Swaps in a minibinder against a bacterial DUF5713 family protein

The target is a bacterial DUF5713 family protein: MNISNPQVTAHPFLKALYADDYYPDQVLDRGREILLRLCERIETERPAGLAALYALTHAATEEFNDLEAAFDEAGSEIETVAREEIGEQFWFIAHAYGFTDADSEELIATREW

The starting binder is: MSELERLFDRLVEKIEAEAKTPAEKRRLFVEMVDRLLSEIGGSGGLTPLQQRILLNARRGAYDPDWHYDRMIKKLRRIVAQ

Predicted structure:
């Protein structure tokens, strides 16, 4: 994994969900991988502005849409707590790469959860 | 124990002592979040991530799948950091 940003490498992605038995670890591991791949894409593609950033975050959000069935199969759900925690990771990533003006709702606008 | 954690604990006790209906629980939860944002956030006592989390929690109280106990569990961890 080719991530050099120390804020990202030190960040405990999805910590509140891992801390709660309601959310299965193996599904969370897949979610963490989505977020780390997003970080790698940001470092590689170096989006020049918000429109380019949102293209990347929307694609990652759609991978979380695909993950929703895995939560359901494990007796879990992306509900308010999980939805907010996931969105907070997107917000964190945007800020870690200098997009402090990113809109928190737009980052995950393509979500179906 | 931080000022944030002390205020949070006191306000959670108030909610659990006073709320008689789900609507009151939601209202008092939102009031708690507003007080944390104003009293602790206004004095610079929140990290930017903590502030984002509290803003989200305020908004999330109006989601149809909002669950008080699960949200308090997350926030307790956030304030204890």
């Amino acid at each position: 994994m080719n991530i050099s940003n120390p804020q990202v490498t030190a960040h405990p992605f999805l910590k509140a969900l891992y801390a709660d038995d309601y959310y299965p670890d193996q599904v969370l591991d897949r979610g963490r991988e989505i977020l780390l791949r997003l970080c790698e894409r940001i470092e590689t593609e170096r989006p020049a502005g918000l429109a380019a950033l949102y293209a990347l975050t929307h694609a990652a959000t759609e991978e979380f849409n695909d993950l929703e069935a895995a939560f359901d199969e494990a007796g879990s759900e992306i509900e308010t707590v999980a939805r907010e925690e996931i969105g907070e990771q997107f917000w964190f990533i945007a800020h870690a790469y200098g997009f402090t003006d990113a809109d928190s709702e737009e980052l995950i606008a393509t979500r179906e959860w | 124990m931080s000022e944030l954690e002390r205020l949070f604990d006191r306000l959670v006790e108030k909610i659990e002592a006073e709320a008689k209906t789900p609507a009151e629980k939601r209202r008092l939860f939102v009031e708690m979040v507003d007080r944390l944002l104003s009293e602790i956030g206004g004095s610079g006592g929140l990290t930017p991530l903590q502030q984002r989390i509290l803003l989200n929690a305020r908004r999330g109280a109006y989601d149809p799948d909002w669950h008080y106990d699960r949200m308090i569990k997350k926030l307790r961890r956030i304030v204890a950091q």

All structures and binding outcomes here are computed, not measured.

Q: The binder's Lys74, in helix 4, rests against target Ala16 and Val81 and forms salt bridges with Glu85 and Glu88. Will the target be bound less tightly after Lys74→Arg?

A: Yes, far less tightly, by prediction. No reliable bound structure emerges. The charge is unchanged, so arginine's broader tip may be a poor fit.

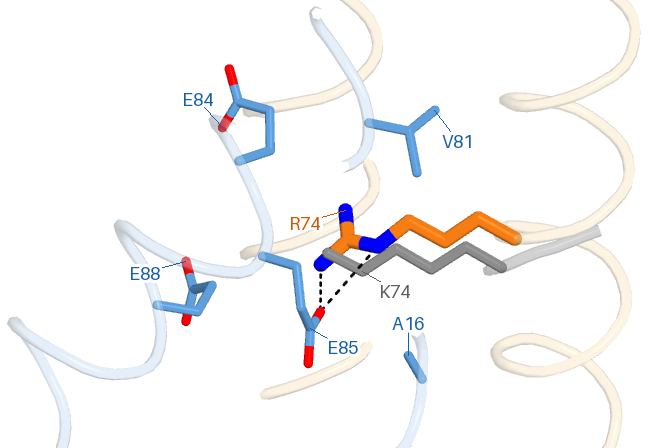
Lys74→Arg, with the old side chain gray, the new one orange, and target residues including Val81, Glu85 and Glu88 blue. The close-ups each come from a single predicted structure, whose polar contacts are dashed; only those that persist from model to model count as bonds in the text.

Q: In binder helix 3, Asn56 touches target Glu84 and hydrogen-bonds to Glu88. Is Asn56→Lys harmful or helpful to the complex?

A: It is predicted to be very harmful, leaving no dependable pose. Despite the acidic neighbours, a longer, charged side chain apparently does not suit the interface as it stands.

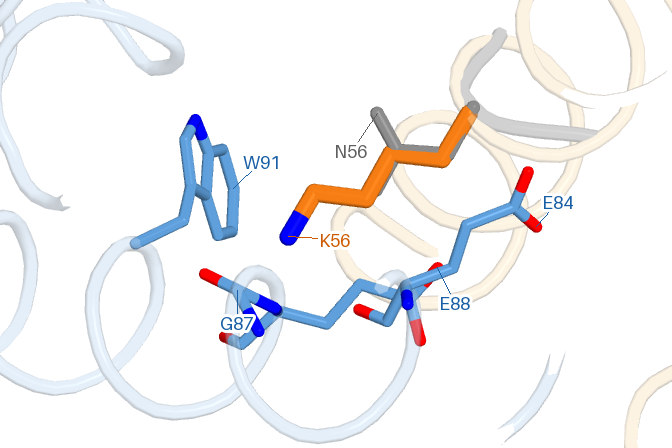
Asn56→Lys, overlaid on the earlier pose near target Glu84 and Glu88.

Q: The binder's Lys73, in helix 4, lies against target Asp20 in a salt bridge. Does Lys73→Arg leave binding intact?

A: Yes, and predicted binding improves. Arginine keeps the bridge, and binder Arg70 gains packing against target Glu79. The forked tip may pair better with aspartate. This variant becomes the parent sequence, on which further swaps are made.

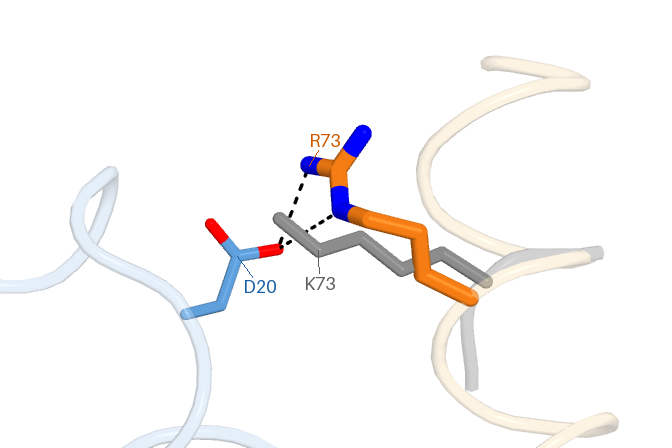
Lys73→Arg beside target Asp20.

Q: Binder Lys25, in helix 2, has no lasting target contact, while Met71, in helix 4, touches target Val81. Would the binder bind better or worse after Lys25→Leu + Met71→Gln?

A: Worse, as modelled. Gln71 still meets Val81 and adds a hydrogen bond to target Glu84, but binder Gly60 loses its backbone bond to that glutamate. A polar group may suit valine less well, though either swap could be responsible.

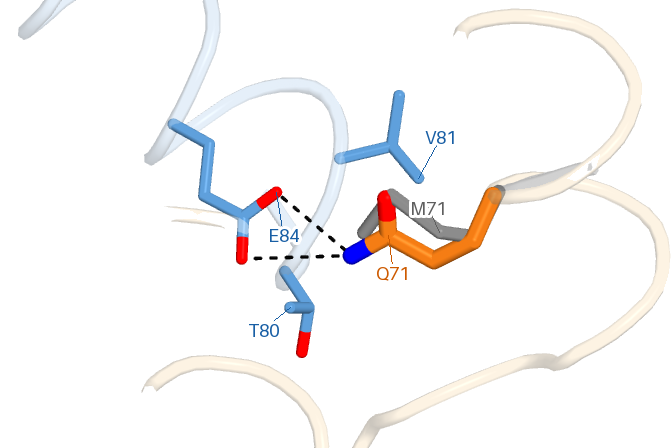
Met71→Gln among target Thr80, Val81 and Glu84.

Q: Binder Ile53, in helix 3, leans on target Glu88, and the binder's loop residue Trp66 makes a backbone hydrogen bond to target Thr80. What is the expected outcome of Ile53→Gln + Trp66→Ser?

A: Probably much diminished binding, with no convincing complex. Both swaps remove hydrophobic bulk, and this trial cannot separate their effects.

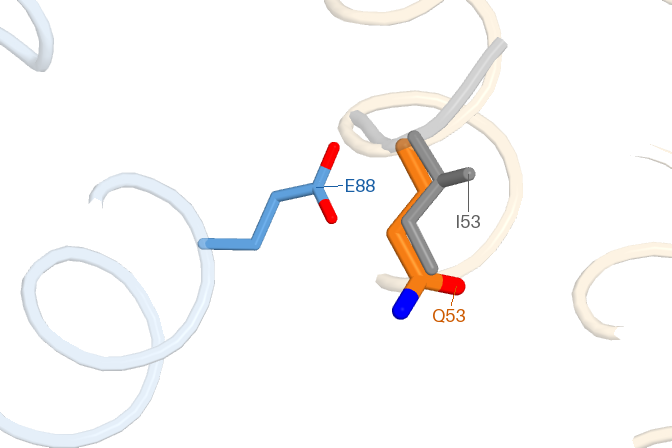
Ile53→Gln, overlaid on the earlier pose beside target Glu88.

Q: The binder's last residue, Gln81, only grazes target Lys15. Will the target be bound less tightly after Gln81→Arg?

A: Yes, far less tightly in the prediction, which cannot place the binder reliably. Repulsion from Lys15 is possible, but so faint a contact hardly explains the loss.

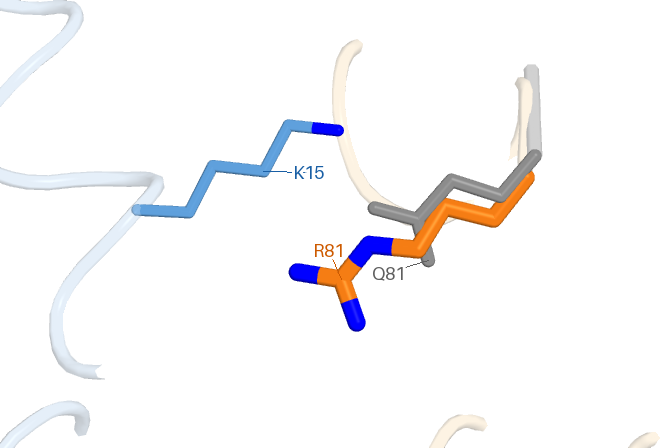
Gln81→Arg, overlaid on the earlier pose near target Lys15.

Q: Binder Thr21, in a loop, has no regular partner on the target, whereas Leu49, in helix 3, sits against target Trp91. Is Thr21→Asn + Leu49→Arg harmful or helpful?

A: Very harmful, by computation, and no trustworthy pose remains. Replacing a hydrophobic partner of Trp91 with a charge is a plausible cause, though the loop swap may contribute.

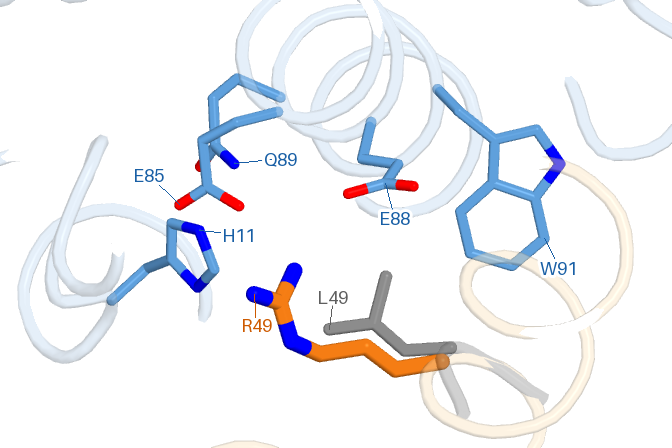
Leu49→Arg, overlaid on the earlier pose near target His11, Glu88 and Trp91.

Q: Binder Asn56 hydrogen-bonds to target Glu88, while binder Lys74 bridges to both Glu85 and Glu88. Does Asn56→Lys + Lys74→His leave binding intact?

A: Yes, predicted binding is essentially untouched. His74 keeps only the Val81 contact, and binder Leu49 leaves target Trp91. However, binder Lys56 and Arg52 now bridge to Glu88, and binder Arg70 gains bonds to target Tyr22 and Glu77. Perhaps Lys56, damaging earlier, is tolerated once Lys74 vacates Glu88. The parent sequence stays as it is.

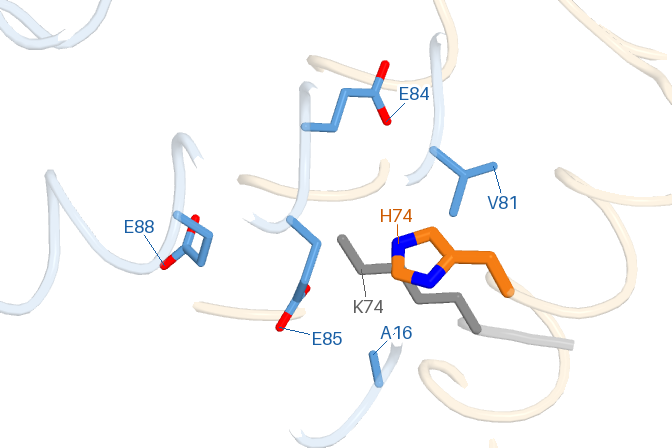
Lys74→His near target Val81, Glu85 and Glu88.

Q: The binder's Trp66 meets target Thr80 through a backbone hydrogen bond. Would binding be better or worse after Trp66→Ser alone?

A: Much worse, apparently, with no credible complex predicted. Serine could make the same bond, so the contacts do not explain this. The large ring may support the loop's shape.

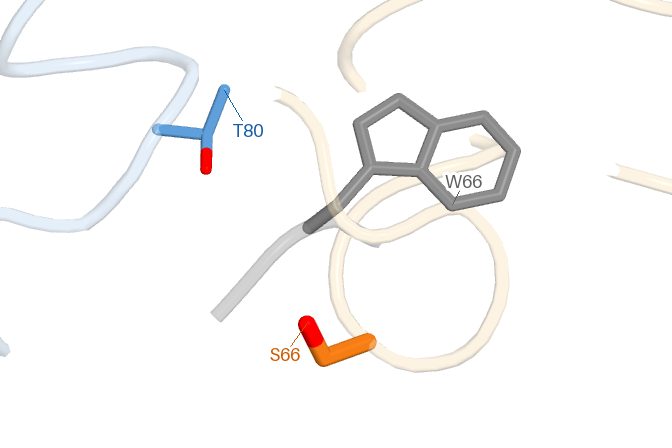
Trp66→Ser, overlaid on the earlier pose beside target Thr80.

Q: Pro48, in binder helix 3, just brushes target Trp91. What is the expected outcome of Pro48→Phe?

A: Probably greatly diminished binding. Phenylalanine settles against Trp91, but binder Leu49 loses that contact, and binder Asn56 and Gly60 lose theirs with target Glu84. The new ring seems to displace the helix.

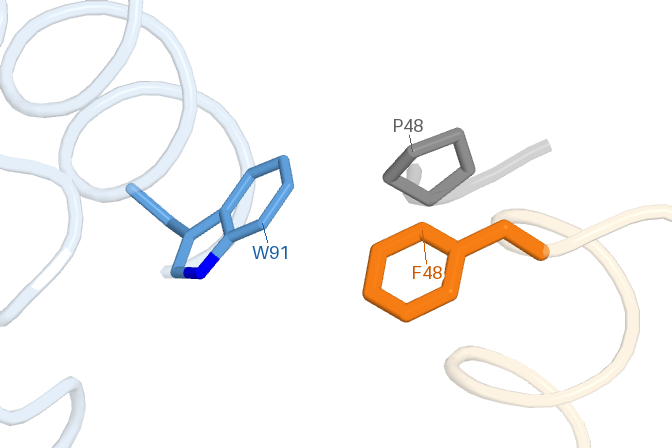
Pro48→Phe beside target Trp91.

Q: Arg70, in binder helix 4, lies against target Tyr22 and forms a salt bridge with Glu79. Will the target be bound less tightly after Arg70→Ala?

A: Yes, far less tightly, as computed, and without a settled pose. Alanine presumably lacks both the reach and the charge for this acidic loop.

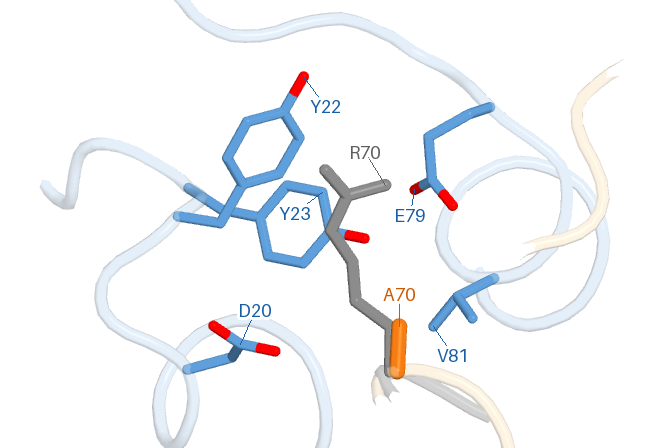
Arg70→Ala, overlaid on the earlier pose near target Tyr22, Tyr23 and Glu79.

Q: Binder Leu49 touches target Trp91, and binder Arg73 pairs with target Asp20. Is Leu49→Ile + Arg73→Lys harmful or helpful?

A: Very harmful in the prediction, with no reliable complex. The starting binder docks with Lys73 and differs from this variant only at position 49, which implicates isoleucine. Shape seems to matter there as well as hydrophobicity.

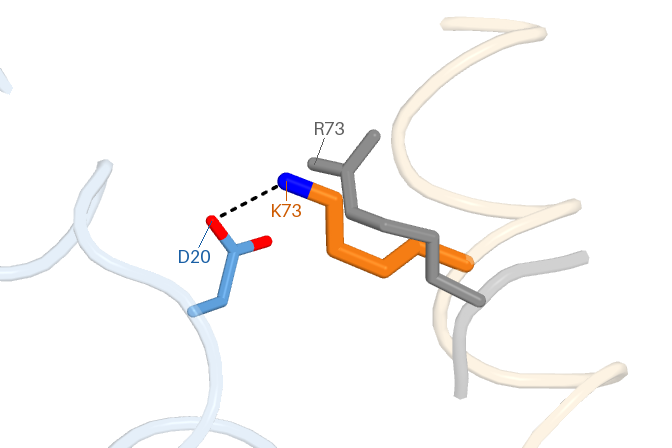
Arg73→Lys beside target Asp20.

Q: Binder Lys74 still meets target Ala16, Val81, Glu85 and Glu88. With Arg73 now next door, does Lys74→Arg leave binding intact?

A: No, it severely impairs predicted binding, and the pose is again uncertain. The repeat suggests that this site accommodates arginine poorly with either neighbour.

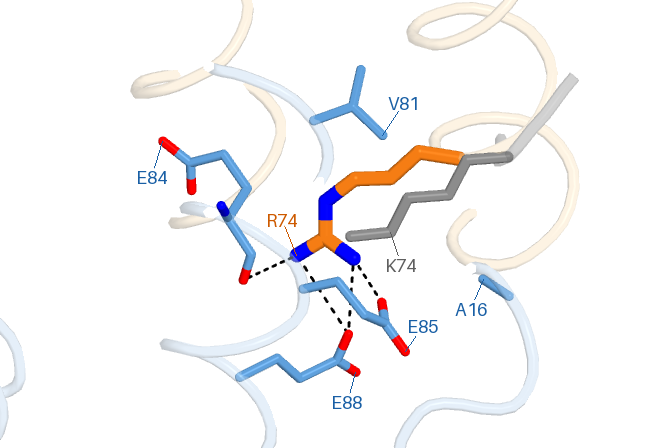
Lys74→Arg among target Ala16, Val81, Glu85 and Glu88.

Q: Arg52, in binder helix 3, rests on target Trp91. Arg77, in binder helix 4, touches target Ala19 and hydrogen-bonds to its backbone. Would the binder bind better or worse after Arg52→Val + Arg77→Glu?

A: Far better, as modelled. Val52 keeps the Trp91 contact, and the binder's new Glu77 lies against target Ala16 and Ala19. Binder Arg70 gains a hydrogen bond to target Tyr22, while Arg73 and Lys74 add packing against target Asp20 and Glu85, respectively. Valine may suit the aromatic ring, and glutamate may steady a very positive helix, but neither can take sole credit. Both enter the parent sequence.

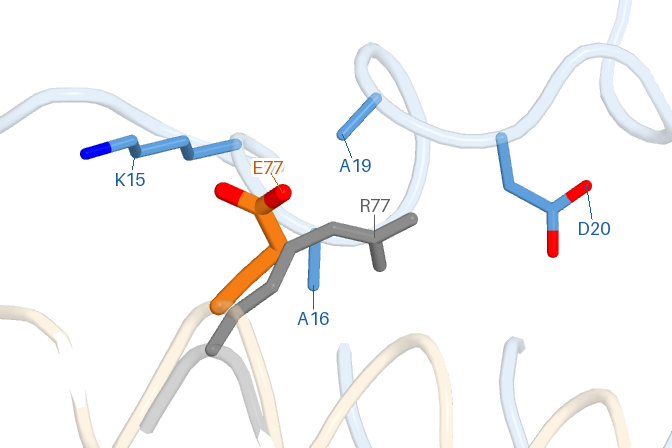
Arg77→Glu near target Ala16 and Ala19.

Q: Gly60, in binder helix 3, makes a backbone hydrogen bond to target Glu84, and binder Lys74 bridges to Glu85 and Glu88. What is the expected outcome of Gly60→Tyr + Lys74→His?

A: Probably much diminished binding. Tyr60 reaches target Thr80, Arg83 and Glu84, and His74 touches Val81 and hydrogen-bonds to Glu84. Yet the lysine's salt bridges vanish, along with the glycine's bond and binder Asn56's bond to Glu88. With no Lys56 to compensate, neglect of Glu88 may be the cost, or tyrosine may crowd the interface.

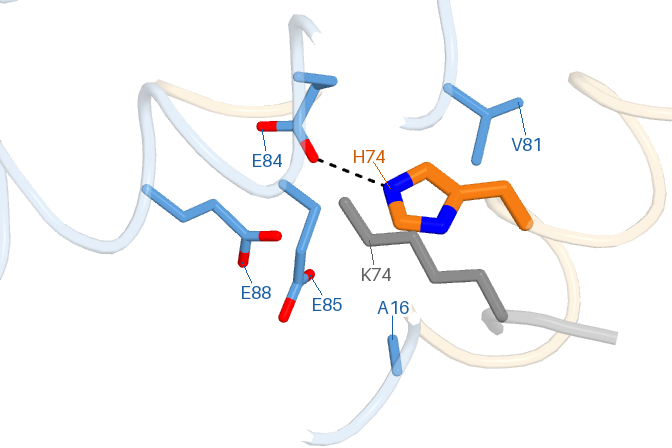
Lys74→His near target Val81, Glu84 and Glu88.

Q: Binder Arg70 now engages target Tyr22, Glu77, Glu79 and Val81, while the binder's own Glu77 touches target Ala16 and Ala19. Will the target be bound less tightly after Arg70→Phe + Glu77→Val?

A: Yes, far less tightly by prediction, with no dependable docking. Loss of the charge at position 70 would fit the alanine trial too, although valine may share the blame.

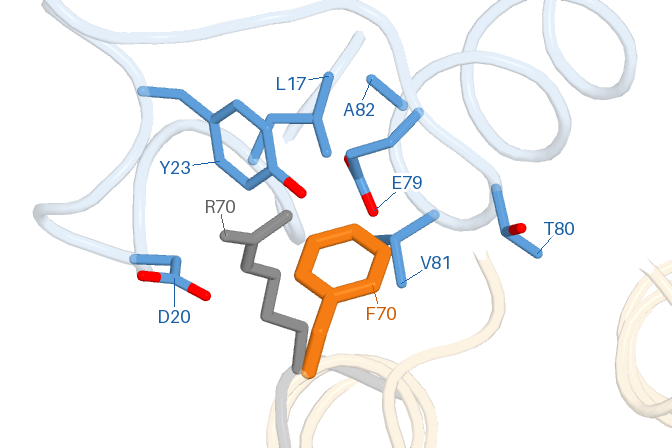
Arg70→Phe, overlaid on the earlier pose near target Tyr23, Glu79 and Val81.

Q: Binder Leu49 still rests on target Trp91. Is Leu49→Lys harmful or helpful?

A: It is predicted to be very harmful, and no convincing pose survives. Together with the arginine and isoleucine variants, this suggests a need for leucine's particular nonpolar shape.

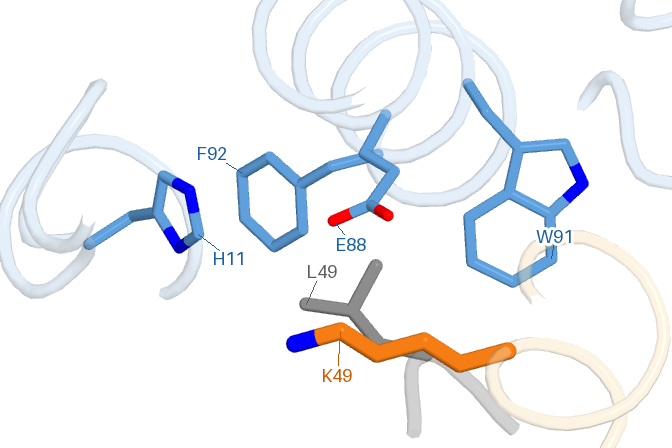
Leu49→Lys near target His11, Trp91 and Phe92.

The best design of the series carries Arg52→Val + Lys73→Arg + Arg77→Glu and is predicted to bind far better than the start: MSELERLFDRLVEKIEAEAKTPAEKRRLFVEMVDRLLSEIGGSGGLTPLQQVILLNARRGAYDPDWHYDRMIRKLREIVAQ

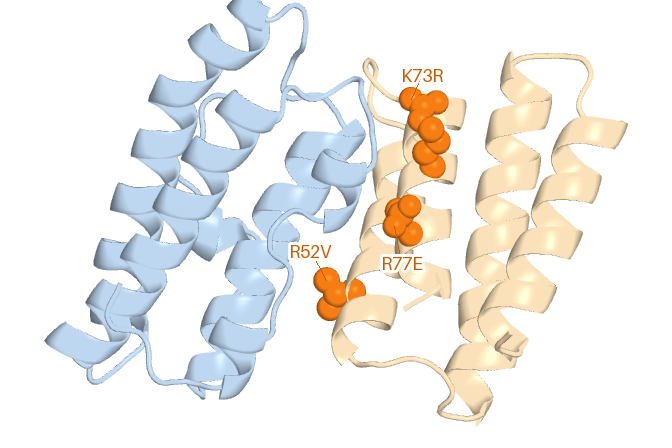
The final complex, with the target pale blue, the binder pale orange, and side chains that differ from the start as orange spheres.

The predictions favor a binder that meets this acidic surface with well-placed positive side chains on helix 4: Arg70 for target Glu77 and Glu79, Arg73 for Asp20, and Lys74 for Glu85 and Glu88. On helix 3, they favor Leu49 against target Trp91, with Ile53, Asn56 and Gly60 retained along target Glu84 and Glu88. Between these helices, the best design keeps bulky Trp66, plus Asp63 and Asp65 facing target Thr80 and Arg83. Binder Val52 and Glu77 are favored as a pair over two arginines.

The predictions argue against adding positive charge indiscriminately, as at binder positions 49 and 81, against a large ring at 48, and against removing Lys74's salt bridges without a replacement. Even a conservative swap needs checking, since arginine in place of lysine helps predicted binding at 73 and badly hurts it one residue away.